# Changes to a minibinder against a DinB family protein

The target is a DinB family protein from a Chloroflexota bacterium.

Target sequence: MITDLEEFIKYFHGQRRRTQWVVDAVPQEKADWRPWPGEPSPAEIICRLAAGHLMYATVVAHDYWFVEDYEEATATWEHALNYFHAKTEEALDLLRPLPNSVLKEKRRKLDGNPPAAAWRFLMAMLDHEISSRSLLSTYLMLLNVRQPRMSSLTIEAVRAALKEDRTASQ

Starting binder sequence: MPLPLGGFVRLDITTPDGRRLVIAQAEEDLKRNPERVFEHAAPLFKARGVDIEELRRALERLR

A model of the two together, with the target as the first chain:
Amino acid sequence: MITDLEEFIKYFHGQRRRTQWVVDAVPQEKADWRPWPGEPSPAEIICRLAAGHLMYATVVAHDYWFVEDYEEATATWEHALNYFHAKTEEALDLLRPLPNSVLKEKRRKLDGNPPAAAWRFLMAMLDHEISSRSLLSTYLMLLNVRQPRMSSLTIEAVRAALKEDRTASQ
Amino acid sequence: MPLPLGGFVRLDITTPDGRRLVIAQAEEDLKRNPERVFEHAAPLFKARGVDIEELRRALERLR
């Protein structure tokens, strides 16, 4: 349960910093590359990500679903980056003035399921950020592009550290 | 396939620069409080160059 919008926005910025490292690693000449026909390009991934944030933030703020066509923004990597940053910021600007009491208010779903508390759409923004970043990171692996590490506290890192500690005490 | 949009109305407006904007709004809210629906949507559409009176007329047609 998310109960504080300021804390959410702070956490979101932490997640966005990780996304930004992946985005920075994308070669500009691969902006329209696809692993298969019908799969999104890197430009489409980041534009879709920002448009989704705006959509979810509008549900939280206003209890309606807003979808903006972003196809023109995907024409170049530069346009996609501008859209990515501007529309994410617009989404956060919709959230910043809201009182925390909004987070418990019900919001209507398009799929016919019962209304959900608004904070669940903040969870959807985080899910969207992380899944899109993971997809883009996978694209970079397919392109043989070296990537920064996302976290120092992985199970692999902890396991390695615990093995080293045992051997160091010998 | 598409979501079952029962209970929602669709507002579809193209900006002067050709971008498509779509809102899915609960019918019940539009009937109950049309001015609130307009007030919440107007800044988003205005920021994109849409004539606010066009938005108002479009919402009235959906009521």

All structures and all changes in binding described here are computational predictions, and none has been confirmed by experiment.

1. L21→A, within the binder's second strand, is predicted to strongly disfavor binding to the target. In the starting design, L21 rests against F66 and E68 of the target, while neighboring binder residues pair with the target's strand through backbone hydrogen bonds. With alanine here, the complex cannot be modelled with confidence, so its contacts are unknown. A methyl group covers much less of an aromatic ring than leucine does, and the likely inference is that the strand pairing needs this nonpolar support. L21 stays.

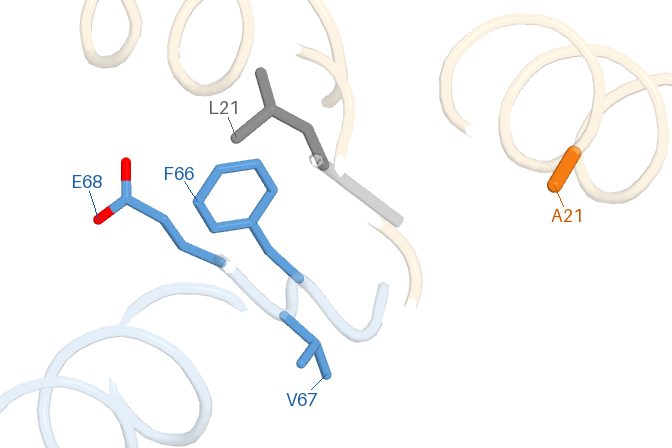
L21→A, laid onto the starting design's pose near target F66, V67 and E68, with the old side chain in gray, the new one in orange and target residues in blue. Throughout, dashed lines are the polar contacts of just the one model drawn; a bond that most other predictions lack is treated as absent in the text.

2. Consider V22→T with Q25→H, both in the second strand, which together are predicted to improve binding. Threonine, β-branched like valine and well suited to a strand, preserves the backbone hydrogen bonding to target V67. Q25 only grazes target D63 and Y64, whereas the histidine ring settles against Y64. Elsewhere, binder A24 loses contact with target L110, and binder R32 is no longer near the like charge of target R108. Better ring packing and less repulsion could both help, but neither change is tested alone. Both are carried forward.

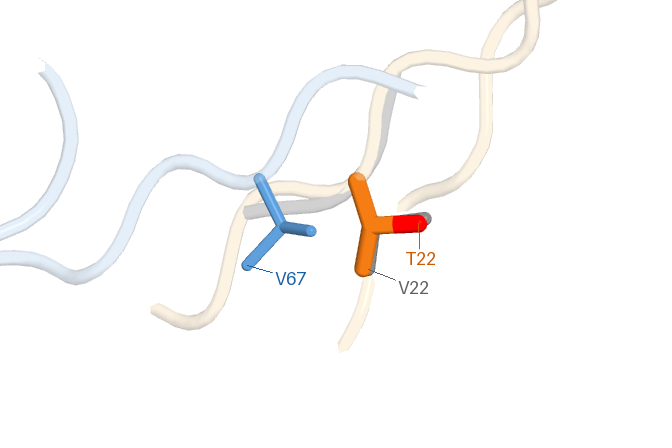
V22→T beside target V67.

3. Versus the best design so far, the H40→S mutant is probably the stronger binder, going by the prediction. H40, in the binder's second helix, lies against target H62, hydrogen-bonds to it, and makes a backbone hydrogen bond with target Y64. Serine gives up the bond to H62 but retains the other two interactions. The contacts do not explain the gain, though a smaller side chain may simply fit more comfortably here. S40 is carried forward.

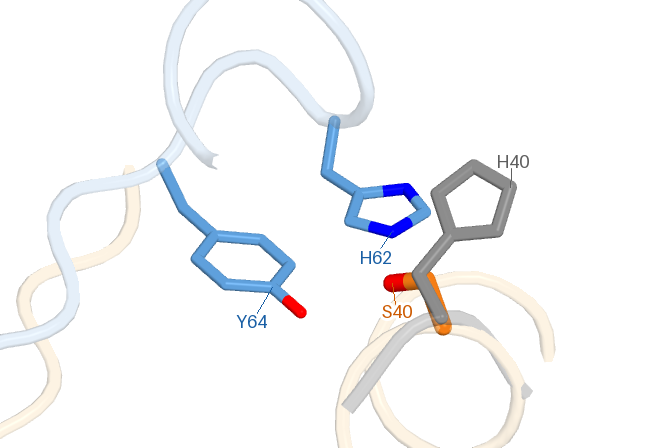
H40→S beside target H62 and Y64.

4. L3→F in the binder's N-terminal loop, with R48→L in its second helix, is predicted to disfavor binding by a wide margin. F3 adds target L110 to the D111 contact that leucine makes. R48 lies against target F66 and E68 and forms salt bridges with E68 and E90, despite the nearby positive charge of target K87. Leucine retains only the F66 contact. Binder P4, S40 and F45 also lose interactions, while binder R20 gains salt bridges to target D69 and E71. Leaving the two glutamates without their arginine partner is a plausible cause, although F3 may contribute. Neither change is kept.

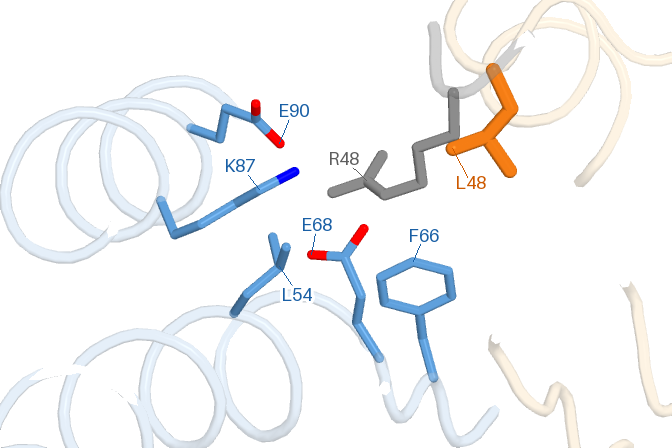
R48→L among target L54, F66, E68, K87 and E90.

5. Consider L3→Y with R48→E, a pair expected to worsen binding greatly. Tyrosine, like phenylalanine, reaches target L110 and D111, and binder P4 again loses D111. E48 forms a salt bridge with target K87, but it leaves F66 and brings a negative charge close to E68 and E90. This patch of the target appears to behave as an acidic site, where pairing with the lysine is poor compensation for repelling the glutamates. The mutant is set aside.

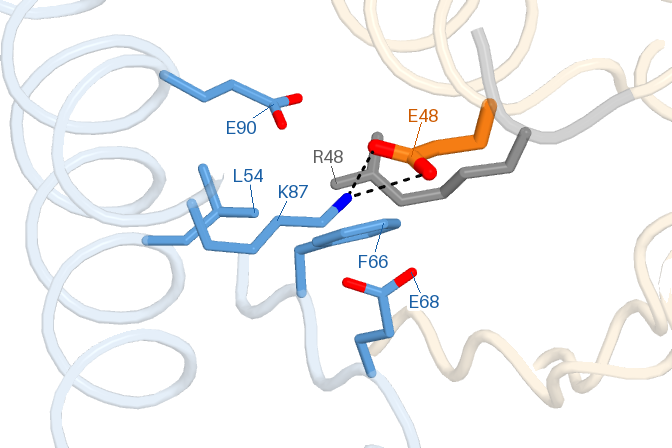
R48→E among target L54, F66, E68, K87 and E90.

6. Against the best design so far, the mutant with L44→M and R48→F, both in the second helix, is modelled as much the weaker binder. L44 spans target Y64 and F66, but methionine touches only F66. F48 also meets F66, yet cannot form arginine's salt bridges, and binder F45 loses its own contact with that ring. A large drop now occurs with L3 intact, which points toward the loss of R48 as the shared cause. Both changes are dropped.

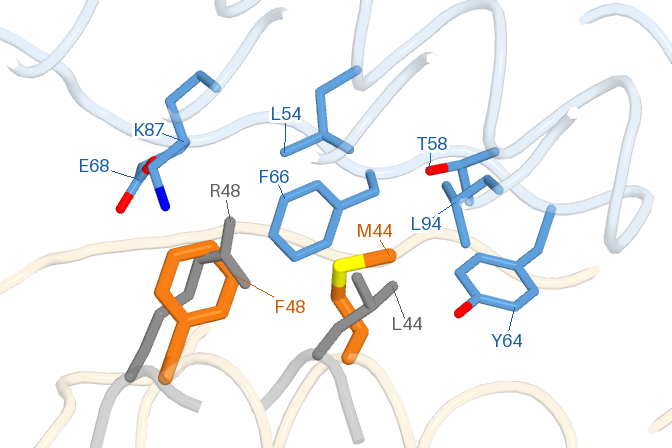
R48→F and L44→M among target L54, T58, Y64, F66, E68, K87 and L94.

7. F8→W in the first strand, with F45→L in the second helix, has a neutral predicted influence on binding. F8 sits against the target loop at R108, K109 and L110. The larger tryptophan keeps R108 and L110 and exchanges K109 for target W65. L45 scarcely reaches target F66, while binder L44 picks up target L94. Either both positions tolerate such conservative replacements or the effects cancel. F8 and F45 remain.

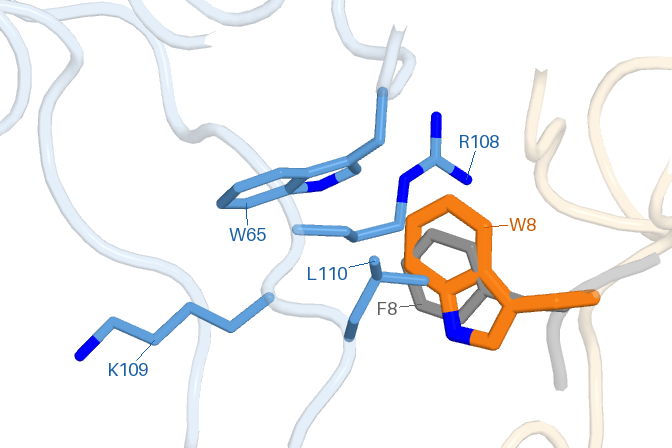
F8→W beside target W65, R108, K109 and L110.

8. Consider F45→I with R48→N, which in the computed comparison worsen binding sharply. I45 makes no lasting contact with the target. The short, neutral N48 hydrogen-bonds to target K87 but provides neither the salt bridges nor the packing of arginine, so both positions let go of F66. Since a weakened contact at position 45 is tolerated in mutant 7, position 48 is the likelier source of the loss. Neither change is adopted.

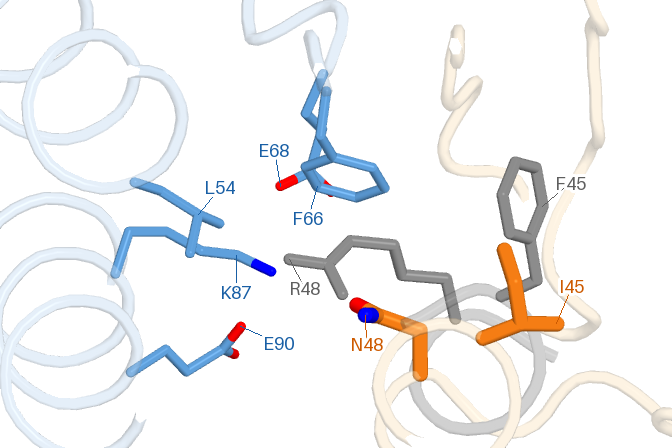
R48→N and F45→I near target L54, F66, E68, K87 and E90.

9. Relative to the best design so far, the mutant with L5→E in the N-terminal loop and L44→A is predicted to be an equally good binder. E5 gives up leucine's contact with target L110, but binder P4 takes up a contact there as the loop leaves D111. A44 still touches target F66, though no longer Y64. Binder S40 loses its hydrogen bond with Y64, and binder R19 gains packing against target E68 and D69. These two leucines seem less critical than L21, perhaps because other residues cover the same surfaces. The best design so far is unchanged.

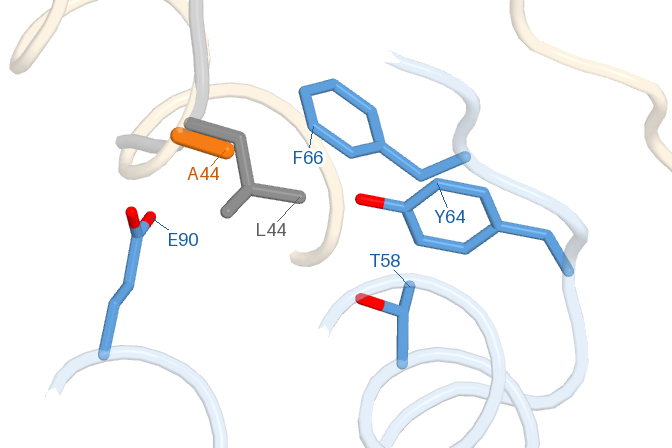
L44→A near target T58, Y64, F66 and E90.

10. A41→I in the second helix, together with I52→L in the third, is predicted to favor binding. Alanine hardly reaches target Y64, whereas isoleucine is long enough to lie against it. Position 52 has no persistent target contact with either residue. Binder R19 gains packing on target E68 and D69 and binder A24 returns to L110, while F45 leaves F66 and R48 stops packing on E68 but keeps its salt bridges. Fuller nonpolar coverage of Y64 is the most direct explanation, although L52 could act through the binder's own fold. Both changes are carried forward.

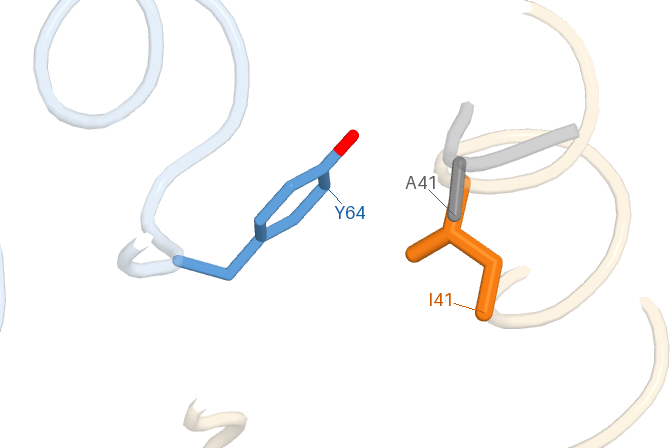
A41→I beside target Y64.

11. Consider F8→A with R48→H, which are expected to worsen binding severely. Without the ring at position 8, only a marginal contact with target L110 remains, and those with R108 and K109 disappear. H48 touches target F66 and hydrogen-bonds to K87 and E90, but histidine is shorter than arginine and mostly uncharged, and the salt bridges are gone. Binder R19 and S40 also lose interactions. Either change could account for much of the drop, and neither is kept.

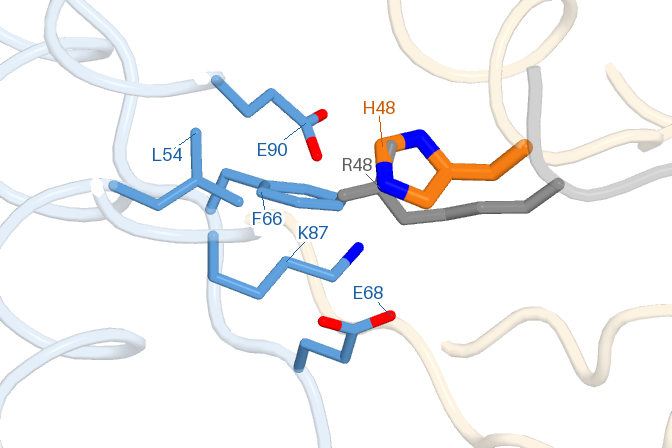
R48→H among target L54, F66, E68, K87 and E90.

12. Compared with the best design so far, the mutant with L5→K and I41→M probably binds equally well, according to the models. K5 has no stable target contact, and binder P4 again steps in at target L110. M41 packs against target Y64 as isoleucine does, and binder S40 picks up a contact with H62. Position 5 thus appears to accept either charge, while position 41 seems to want nonpolar bulk more than a particular shape. L5 and I41 are retained.

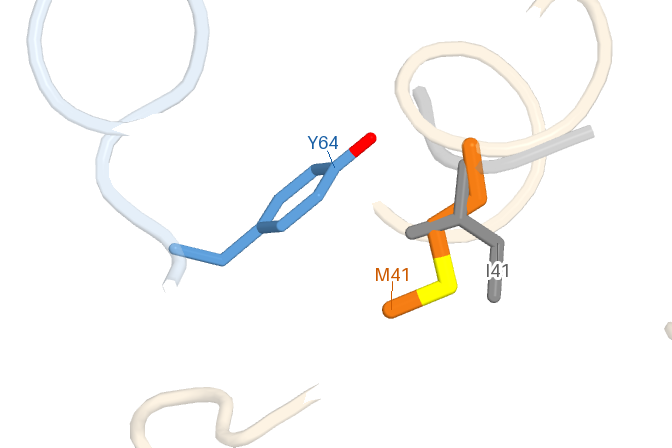
I41→M beside target Y64.

13. P4→I with L44→K has a neutral computed influence on binding. I4 contacts target L110 in place of proline's contact with D111, and binder L5 shifts from L110 to G112. K44 packs against target T58 and F66 and hydrogen-bonds to T58 and Y64, while binder S40 loses its bond with Y64. Lysine's hydrocarbon stem can stand in for part of a leucine, and its amine finds hydroxyl-bearing partners, which may explain why a charge is tolerated here. The mutant is not carried forward.

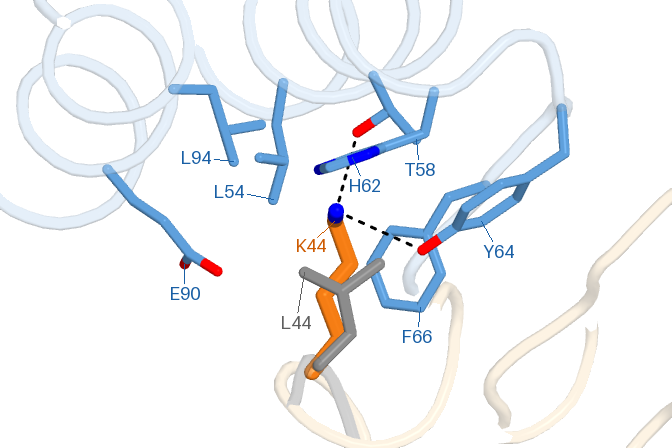
L44→K among target L54, T58, H62, Y64, F66, E90 and L94.

14. Consider P4→N with T22→L, which are predicted to leave binding about where it is. N4 exchanges the D111 contact for a backbone hydrogen bond with target L110, consistent with asparagine having the backbone NH that proline lacks. L22 maintains the strand pairing with target V67 and adds side-chain packing against it, while binder R19 stops packing on D69. Valine, threonine and leucine all preserve this pairing, so the backbone seems to do the main work at position 22. P4 and T22 stay.

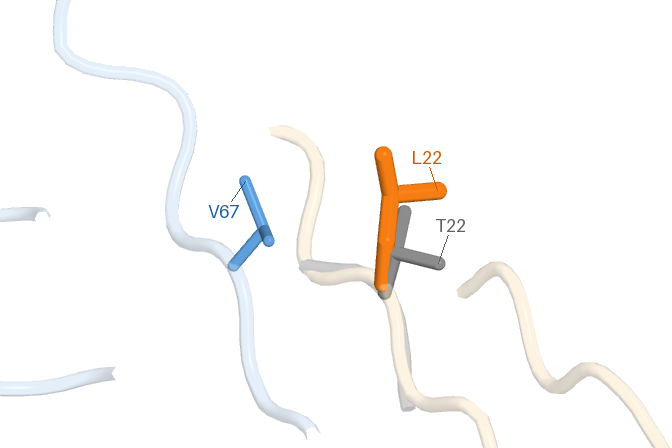
T22→L beside target V67.

15. Versus the best design so far, the R19→E mutant is predicted to be the weaker binder. R19, in the second strand, lies against target E68 and D69 and forms a salt bridge with E68, though it is also close to K87. Glutamate holds no steady contact with the target. Binder R20 gains a salt bridge to D69 and F45 returns to F66, but these evidently fall short. Because this change is made alone, it is good evidence that this acidic stretch prefers a positive partner to a negative one. R19 stays.

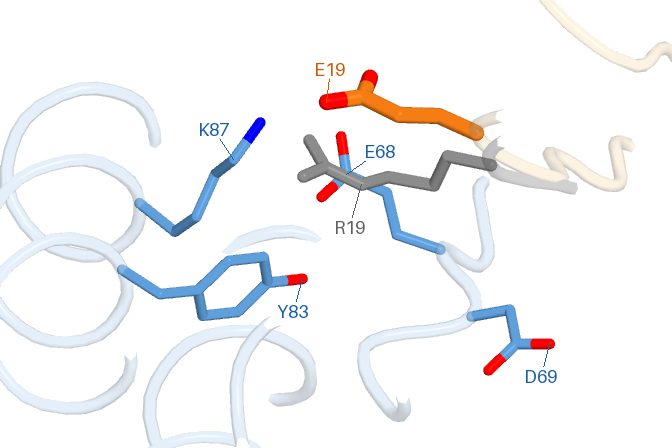
R19→E near target E68, D69, Y83 and K87.

16. D29→E in the first helix, with R48→W, is predicted to disfavor binding heavily. E29 keeps the salt bridge to target R108 and is no longer close to target D63, which looks harmless. W48 touches target F66 but has no charge to offer E68 and E90. Binder R19 loses its packing on E68 and D69 and binder I23 leaves F66, while R20 gains a salt bridge to D69 and R32 again approaches target R108. Bulk appears to be no substitute for arginine's charge and reach. Neither change is kept.

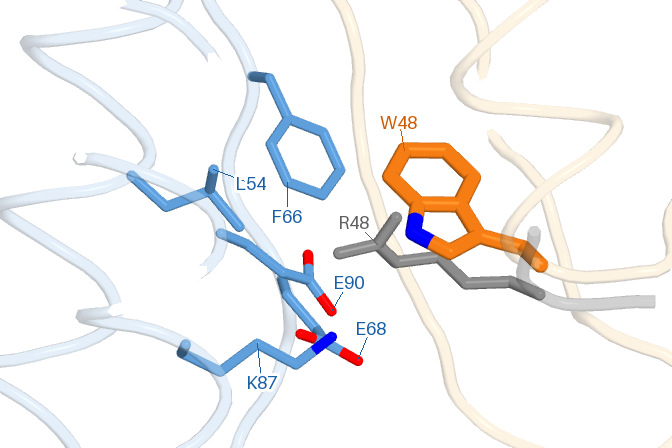
R48→W among target L54, F66, E68, K87 and E90.

The best design overall is mutant 10, which carries V22→T, Q25→H, H40→S, A41→I and I52→L. Its interface is modelled with confidence, and it is predicted to bind far better than the starting design.

Final binder sequence: MPLPLGGFVRLDITTPDGRRLTIAHAEEDLKRNPERVFESIAPLFKARGVDLEELRRALERLR

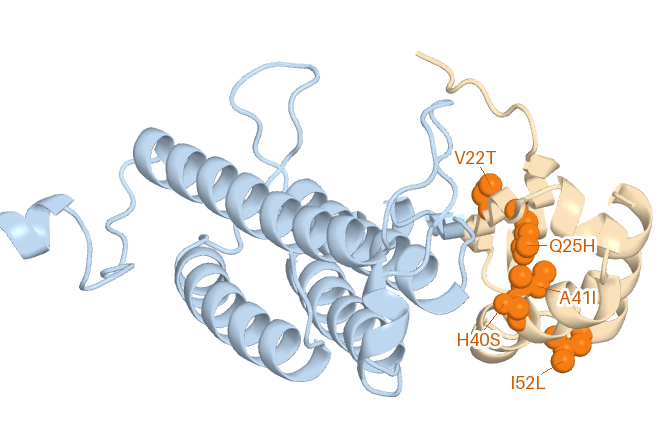
The whole final complex, with the target in pale blue, the binder in pale orange and the side chains that differ from the start as orange spheres.

The predictions favor a binder that pairs a strand with this target, through backbone hydrogen bonds from binder positions 20, 22 and 24 to target D69, V67 and W65. They also favor covering the target's Y64 and F66 rings. Binder L21 and I23 provide this from the strand, and shrinking L21 to alanine is very costly. H25 and a sizeable nonpolar residue at 41 add coverage of Y64, although each arrives with a companion change. Serine is preferred to histidine at 40.

Around target E68, D69 and E90, the predictions favor long, positive side chains, namely binder R19 and R48. Glutamate at 19 is best avoided. Every mutant that replaces R48, whether with a nonpolar, aromatic, polar or acidic residue, fares far worse. Each also carries a second change, but the consistency argues for keeping the arginine.

At the target's R108–L110 loop, the favored design places an aromatic ring at binder position 8 and an acidic residue at 29, though neither is tested alone. Binder positions 4, 5, 22, 44 and 45 appear more forgiving, accepting several replacements with little predicted change in binding.